# Sequence replacements in a nanobody designed against BolA

The target was cell division protein BolA from Alteromonadales.

Target sequence: MDLEQIKQLLNDSLDLSDIQVKAEGSHLEIVAVSESFAGQRSLKRQQAIYAPLMDMIADGTIHAVAIKAFTEEEYRKHKLLNF

Starting nanobody, numbered sequentially: QVQLVESGGGMVQPGGSLRLSCAASGFTFSSSSFSWVRRAPGKGPEWVSTISASGSSTSYAESVEGRFTISRDNAKNTLYLQMNSLKPEDTALYYCAKEDKESDYGPTIYWGQGTQVTVSS

Folding the sequences together gives this model.
């Protein structure tokens, strides 16, 4: 699994201010930060992030995806509460 | 450790039926709610249906209401989607999704690989 390819794909598809991608085998973990998520429910944020990945999910490169999607303010708070 | 494996997809004529299954492992199945999400060619993902952990609460997208039935068998750790009166617009890759509520900043959603459903004459 090519994590830099995944980061590039997500950056090309979304207006991200930060992205972290981690993989264990075919299990992908993503933290994505964007002001565009403001006012969006978690499901809609999730859909925006995995939409560009659906081809890789379908061909078996990615079997499972765990996604956390934050605004910049939410991410700042998350980092303080989970230090 | 979380694994979701969909099966039961295939080709069917309009008006036909299929039953999708999602075998789950690596977590406590009976404590989790589940959703079916589909992706048609050239389109983004579309939520289809959700079922509560107990199975007592179900919900459906308007486009499938009355035709699709979500169910679960907690003894077999398996989620189902019964699809009746299938239409060409139901053609899609169907995914099983598990919601894990570990954070105040939004749930972590785990996805399977999907099973293909093709409805054509």
């Amino acid at each position: 699994m090519d994590l830099e390819q995944i980061k590039q794909l997500l950056n090309d598809s979304l207006d991200l201010s930060d992205i972290q991608v981690k993989a264990e085998g075919s299990h992908l973990e993503i933290v994505a930060v964007s002001e565009s998520f403001a006012g969006q429910r978690s499901l809609k944020r999730q859909q925006a992030i995995y939409a560009p990945l659906m081809d890789m999910i379908a061909d078996g490169t990615i079997h499972a995806v765990a996604i956390k999607a934050f605004t910049e303010e939410e991410y700042r708070k998350h980092k303080l509460l989970n230090f | 450790q979380v694994q979701l494996v969909e099966s039961g997809g295939g080709m069917v004529q309009p008006g036909g039926s299929l039953r999708l299954s999602c075998a789950a492992s690596g977590f406590t199945f009976s404590s989790s709610s589940f959703s079916w999400v589909r992706r048609a060619p050239g389109k983004g993902p579309e939520w289809v249906s959700t079922i509560s952990a107990s199975g007592s609460s179900t919900s459906y997208a308007e486009s499938v209401e009355g035709r699709f039935t979500i169910s679960r068998d907690n003894a077999k750790n398996t989620l189902y989607l019964q699809m009746n009166s299938l239409k060409p617009e139901d053609t899609a890759l169907y995914y099983c999704a598990k919601e894990d509520k570990e954070s105040d900043y939004g749930p972590t959603i785990y996805w399977g690989q999907g099973t293909q459903v093709t409805v054509s004459s």

Every structure and binding outcome below came from computation, not measurement.

## 1. S103T + Y105H + Y110D

The nanobody carrying S103T + Y105H + Y110D ranked lower than the starting sequence. These replacements, like all later ones, lay in its third complementarity-determining region (CDR3). Neither design could be placed reliably on BolA, so contacts offered no explanation.

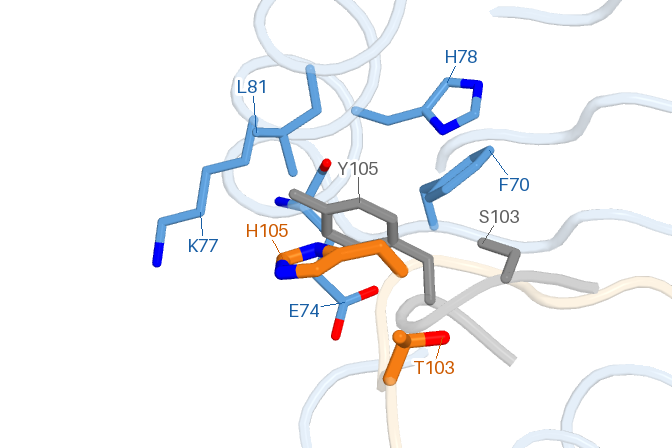
Y105H and S103T with target F70, E74, K77 and H78, showing old side chains in gray, new ones in orange and target residues in blue. Throughout, dashed lines are the polar contacts of just the one model drawn; the description keeps to bonds found in a majority of the models.

## 2. Y105H + Y110M

Y105H + Y110M gave a predicted loss against the parent sequence, still the starting design. Two CDR3 tyrosines were removed, but the binding geometry was too uncertain to show their roles.

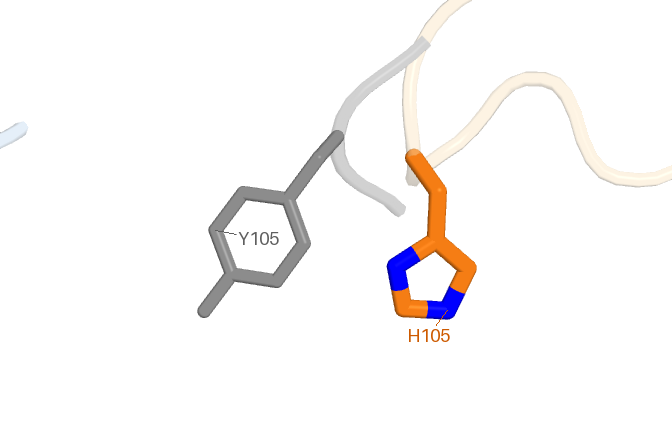
Y105H, with the old binder superimposed on the new pose and no target residue near enough to draw.

## 3. Y105H

With Y105H alone, predicted binding was essentially unchanged, and the parent sequence was kept. The smaller, more polar ring produced no dependable pose. By comparison, the loss in round 2 probably involved Y110M.

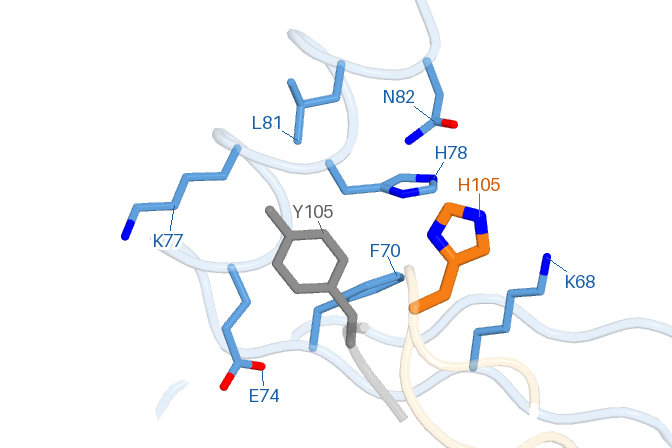
Y105H with target K68, F70, E74 and H78.

## 4. T108S + I109N

T108S + I109N reduced predicted binding and was discarded. Both replacements removed β-branched side chains, which generally favor an extended backbone, but no trustworthy complex was available to support that explanation.

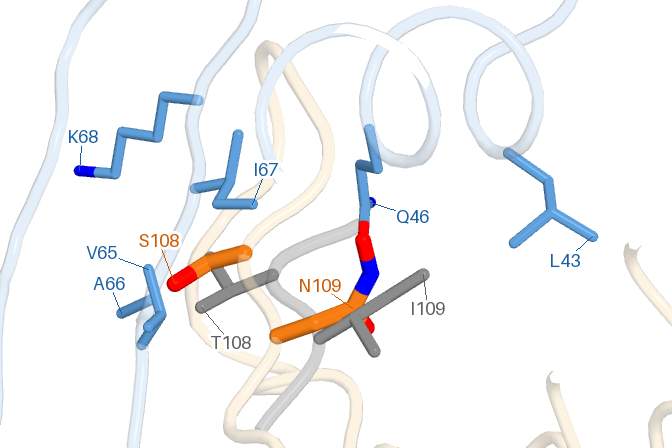
I109N and T108S with target Q46, V65, A66 and I67.

## 5. Y105E + P107H + Y110I

Y105E + P107H + Y110I ranked about level with the parent sequence and was not adopted. Exchanging the proline and both tyrosines altered the loop's chemistry considerably, yet its placement on BolA remained unresolved.

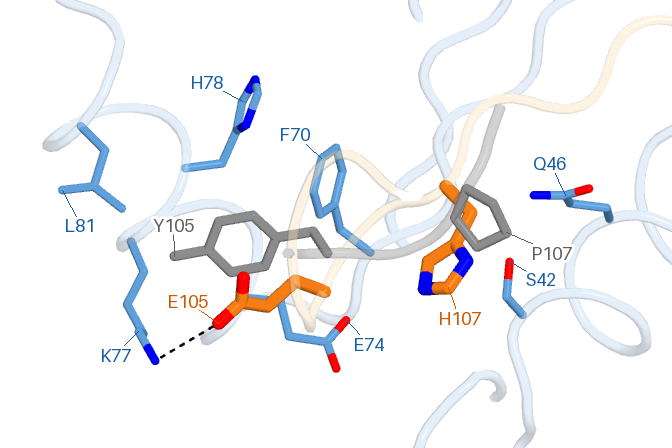
Y105E and P107H with target S42, Q46, F70 and E74.

## 6. I109Q

Predicted affinity was lower with I109Q, and the parent sequence stood. As in round 4, a polar amide replaced the hydrophobic isoleucine, and no reliable contacts accounted for the loss.

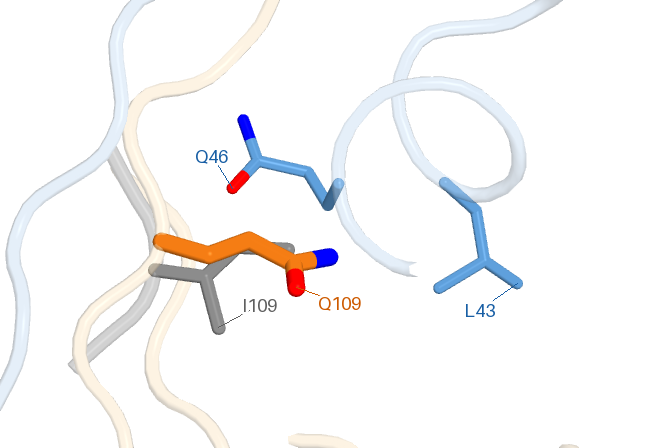
I109Q with target L43 and Q46.

## 7. P107E

P107E produced a large predicted gain and became the parent sequence. The nanobody now adopted a well-defined pose, in which E107 lay against target Q46 and formed a backbone hydrogen bond with target I67. Binder Y105 and I109 made similar bonds with target A69 and V65, respectively, aligning CDR3 along a BolA strand.

Proline has no backbone amide hydrogen and restricts the chain, so its removal plausibly permitted this pairing. Histidine at 107 had brought no such gain in round 5, although both tyrosines had been replaced alongside it.

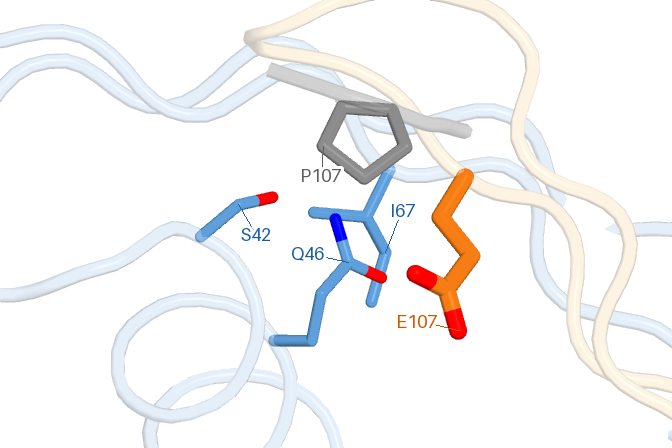
P107E with target S42, Q46 and I67.

## 8. E107A + I109N

E107A + I109N left predicted binding about the same and was not carried forward. A107 gave up the packing against target Q46, while N109 traded contact with target Y50 for a hydrogen bond to Q46. The backbone bonds to target I67 and V65 both survived, suggesting that strand pairing mattered more than these particular side chains, although the two replacements might have offset each other.

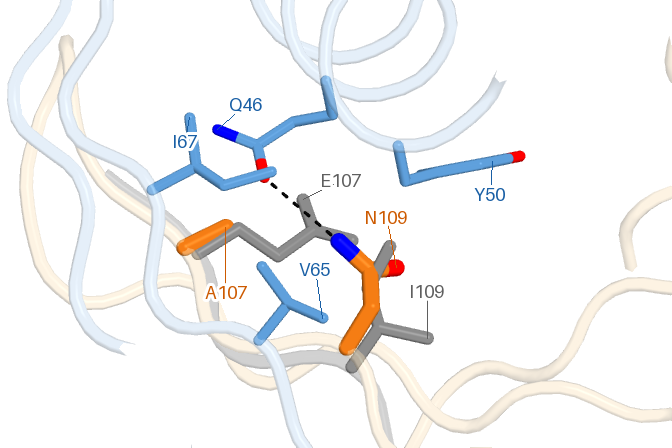
I109N and E107A with target Q46, Y50, V65 and I67.

## 9. G106T + I109G + Y110F

G106T + I109G + Y110F ranked far lower and was rejected. In the parent sequence, G106 grazed target Q46, I67 and K68, I109 rested on target Y50, and Y110 contacted target A64. The variant had no reliable pose. Threonine may have crowded the strand, and glycine at 109 may have cost packing and rigidity, but neither effect was separated from removal of the Y110 hydroxyl.

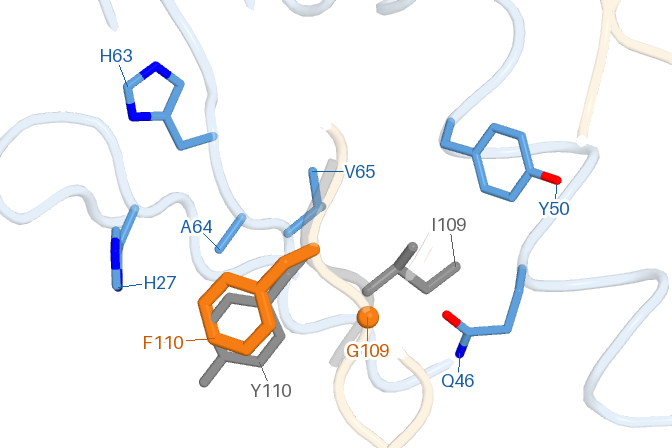
I109G and Y110F, overlaid on the earlier pose, with target Y50, H63, A64 and V65.

## 10. Y105F + T108V

A large predicted loss followed Y105F + T108V, leaving the parent sequence in place. Y105 had lain against target F70 and E74, and T108 against target A66, whereas the variant could not be positioned with confidence. Each replacement removed a hydroxyl while roughly preserving shape. One or both hydroxyls may therefore have mattered, though the contacts showed no hydrogen bond from either.

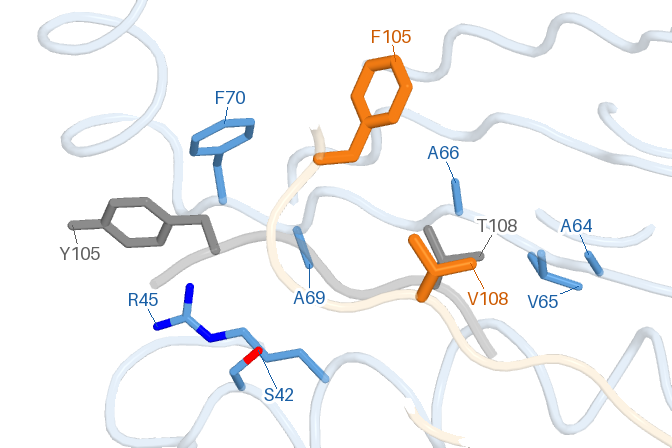
Y105F and T108V, overlaid on the earlier pose, with target A66, A69 and F70.

## 11. E102I + E107D

E102I + E107D improved predicted binding, and both replacements entered the parent sequence. E102 had made no persistent contact, whereas I102 placed a hydrophobic side chain on target A66. The shorter acid at 107 added a hydrogen bond to target Q46, keeping its packing there and its backbone bond to target I67. Either new contact could have contributed.

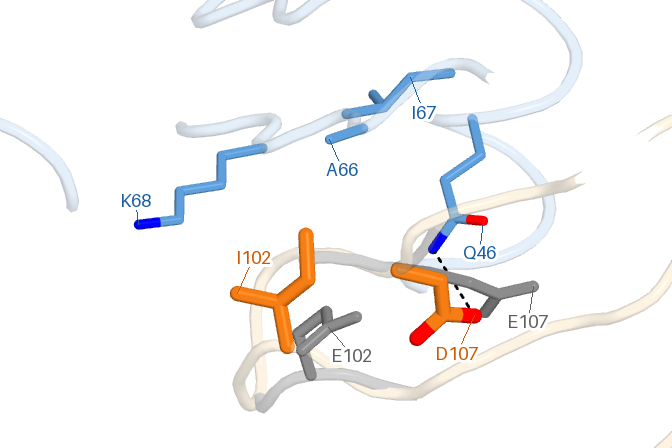
E107D and E102I with target Q46, A66, I67 and K68.

## 12. I102Y + D107Q + T108W

Predicted affinity was much lower with I102Y + D107Q + T108W, which was set aside. I102 and T108 had both contacted target A66, and D107 had bonded to target Q46, but the variant lacked a credible pose. Two large aromatic rings may not have fitted around one alanine next to the paired strands. The effect of D107Q was not isolated.

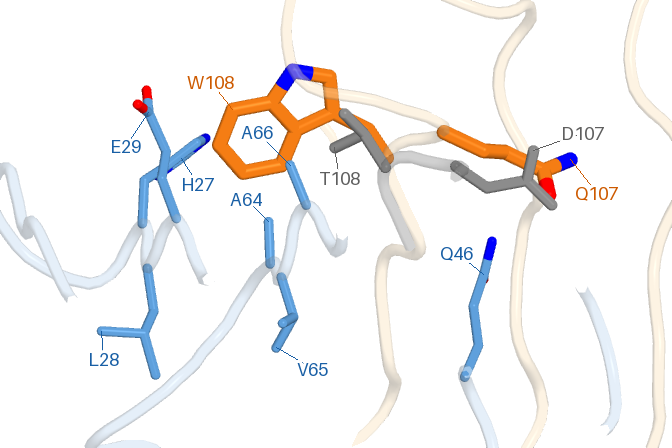
T108W and D107Q with target H27, Q46, A64 and A66.

## 13. I102D + D107F + T108S

I102D + D107F + T108S sharply reduced predicted binding and was not retained. D102 lost the contact with target A66, although S108 kept its own. F107 lay against target S42 and Q46 and preserved the backbone bond to target I67, but lost the hydrogen bond to Q46. Binder I109 also gained contact with that glutamine. The pose thus persisted, and the added packing apparently did not compensate for what was lost.

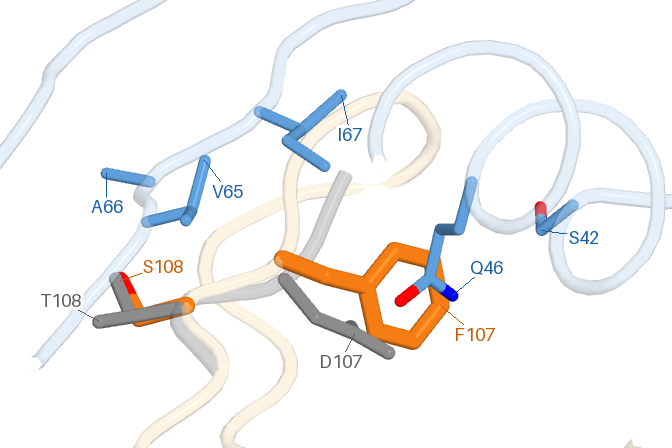
D107F and T108S with target S42, Q46, A66 and I67.

## 14. D104G + G106D

D104G + G106D ranked far below the parent sequence, which was kept. D104 had only brushed target S42, and G106 had lightly touched target S42, Q46, I67 and K68, yet the variant had no settled placement. As in round 9, a side chain at 106 may have lacked room or disfavored a backbone shape open to glycine, though neither round tested this alone.

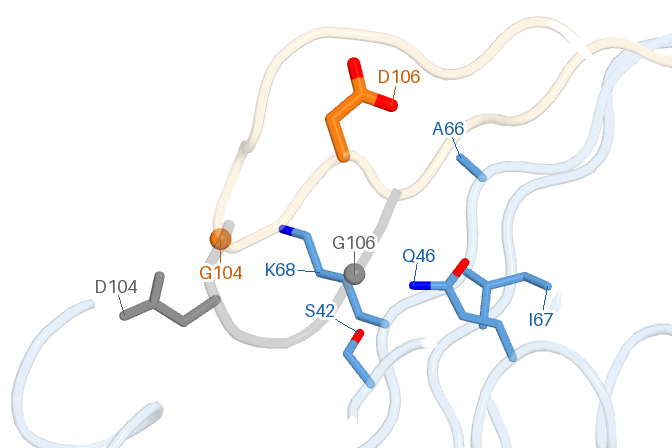
G106D and D104G, overlaid on the earlier pose, with target S42, Q46, I67 and K68.

## 15. Y105G + Y110I

Y105G + Y110I caused a large predicted loss and was dropped. Glycine removed the ring that had rested on target F70 and E74, and may have loosened the backbone paired with target A69. Isoleucine replaced the ring on target A64. The pose became uncertain, and either replacement could have been responsible.

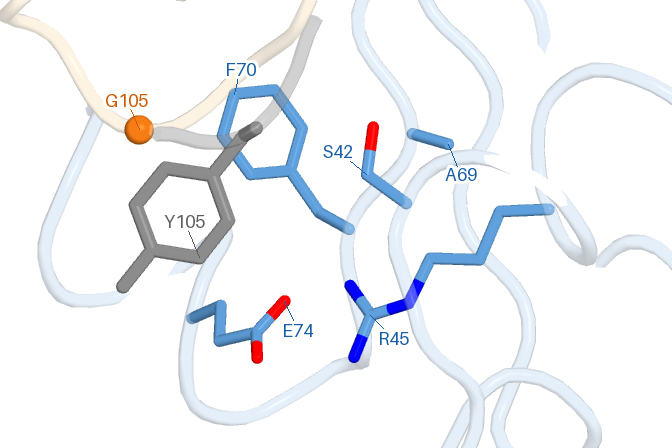
Y105G with target A69, F70 and E74.

## 16. Y105W + Y110I

With Y105W + Y110I, predicted binding was greatly reduced, and the parent sequence again stood. Keeping an aromatic residue at 105 did not preserve a reliable pose. Tryptophan may have fitted poorly against target F70 and E74, or Y110I, shared with round 15, may have driven both losses by altering the contact with target A64.

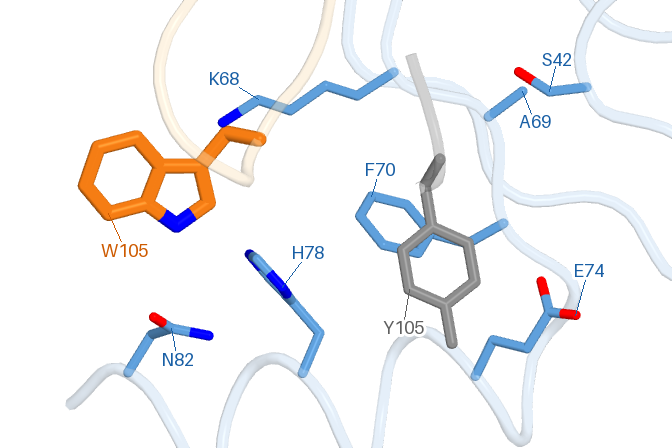
Y105W, overlaid on the earlier pose, with target K68, A69, F70 and E74.

## 17. E99H + D107Q

E99H + D107Q ranked higher and became the parent sequence. Neither residue at 99 contacted BolA consistently. Q107 lost the hydrogen bond to target Q46 but kept the packing there and the backbone bond to target I67. Elsewhere, the backbone of binder framework residue P45 gained a hydrogen bond to target Q47. Removing two negative charges may have shifted the loop, but the local contacts did not explain the gain.

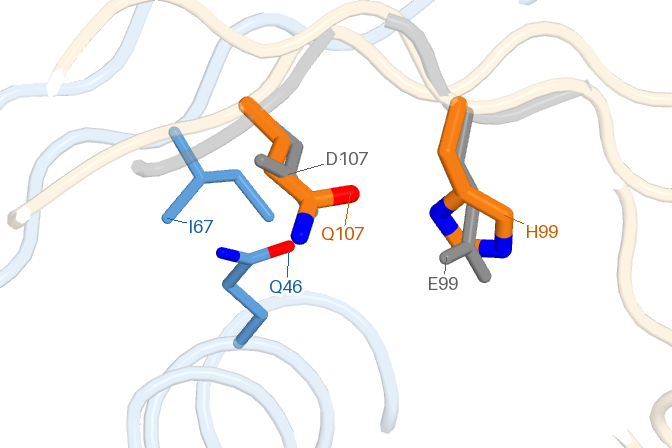
D107Q and E99H with target Q46 and I67.

## 18. K101A + Q107E + I109M

Predicted affinity was higher with K101A + Q107E + I109M, and all three replacements were kept. E107 restored the hydrogen bond to target Q46, a pairing that suits a carboxylate and an amide. The flexible, hydrophobic M109 retained the packing on target Y50 and the backbone bond to target V65. Position 101 made no lasting contact before or after.

Elsewhere, binder W47 settled against target Q47 and Y50, and the G106 backbone bonded to target S42. Binder P45 lost its contacts with target Q47 and Y50, and I102 lost its packing on target A66. The gain may have reflected this wider adjustment and could not be assigned to one replacement.

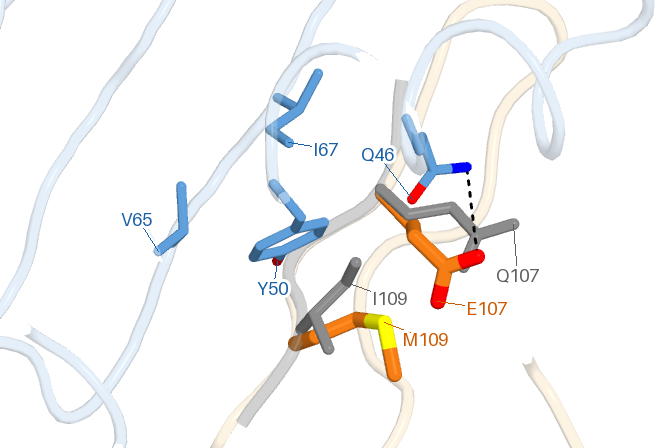
Q107E and I109M with target Q46, Y50, V65 and I67.

## Final design and predicted preferences of BolA

The best design came from round 18. It carried E99H + K101A + E102I + P107E + I109M and ranked far higher than the start, with a confidently modelled interface.

Final sequence: QVQLVESGGGMVQPGGSLRLSCAASGFTFSSSSFSWVRRAPGKGPEWVSTISASGSSTSYAESVEGRFTISRDNAKNTLYLQMNSLKPEDTALYYCAKHDAISDYGETMYWGQGTQVTVSS

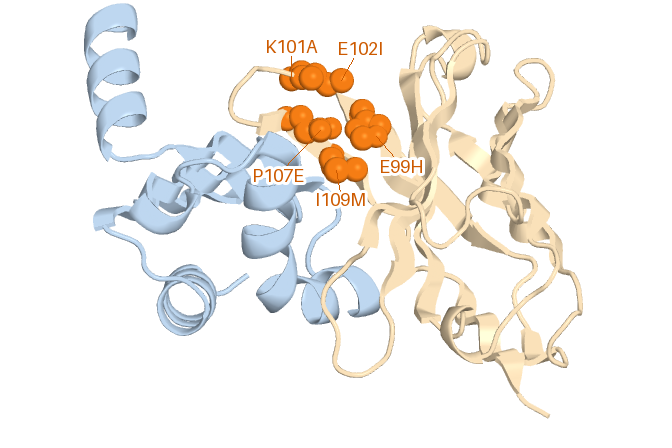
The whole final complex, with BolA in pale blue, the nanobody in pale orange and side chains differing from the start as orange spheres.

The predictions favored a binder that paired with a BolA strand, with backbone bonds from binder positions 105, 107, 109 and 111 to target A69, I67, V65 and H63, respectively. Framework residues, which were never varied, covered the neighboring helical surface. Binder W47 met target L43, Q47 and Y50, while binder P45, Y95 and W111 gathered around target M54. W111 also hydrogen-bonded to target Y50, and binder R39 formed a salt bridge with target D55.

In CDR3, replacing P107 was the only gain traced to a single change. The predictions favored glutamate, aspartate or glutamine there, beside target Q46, and methionine or isoleucine at 109 against target Y50, although A107 with N109 was tolerated. The highest-ranked designs kept tyrosine at 105 and 110, glycine at 106 and threonine at 108. They also carried isoleucine at 102, although its contact did not persist.

The predictions argued chiefly against proline at 107. More tentatively, because the replacements came in combinations, they disfavored a side chain at 106, glycine at 109, bulky aromatics at 102, 107 or 108, and replacement of Y105 or Y110.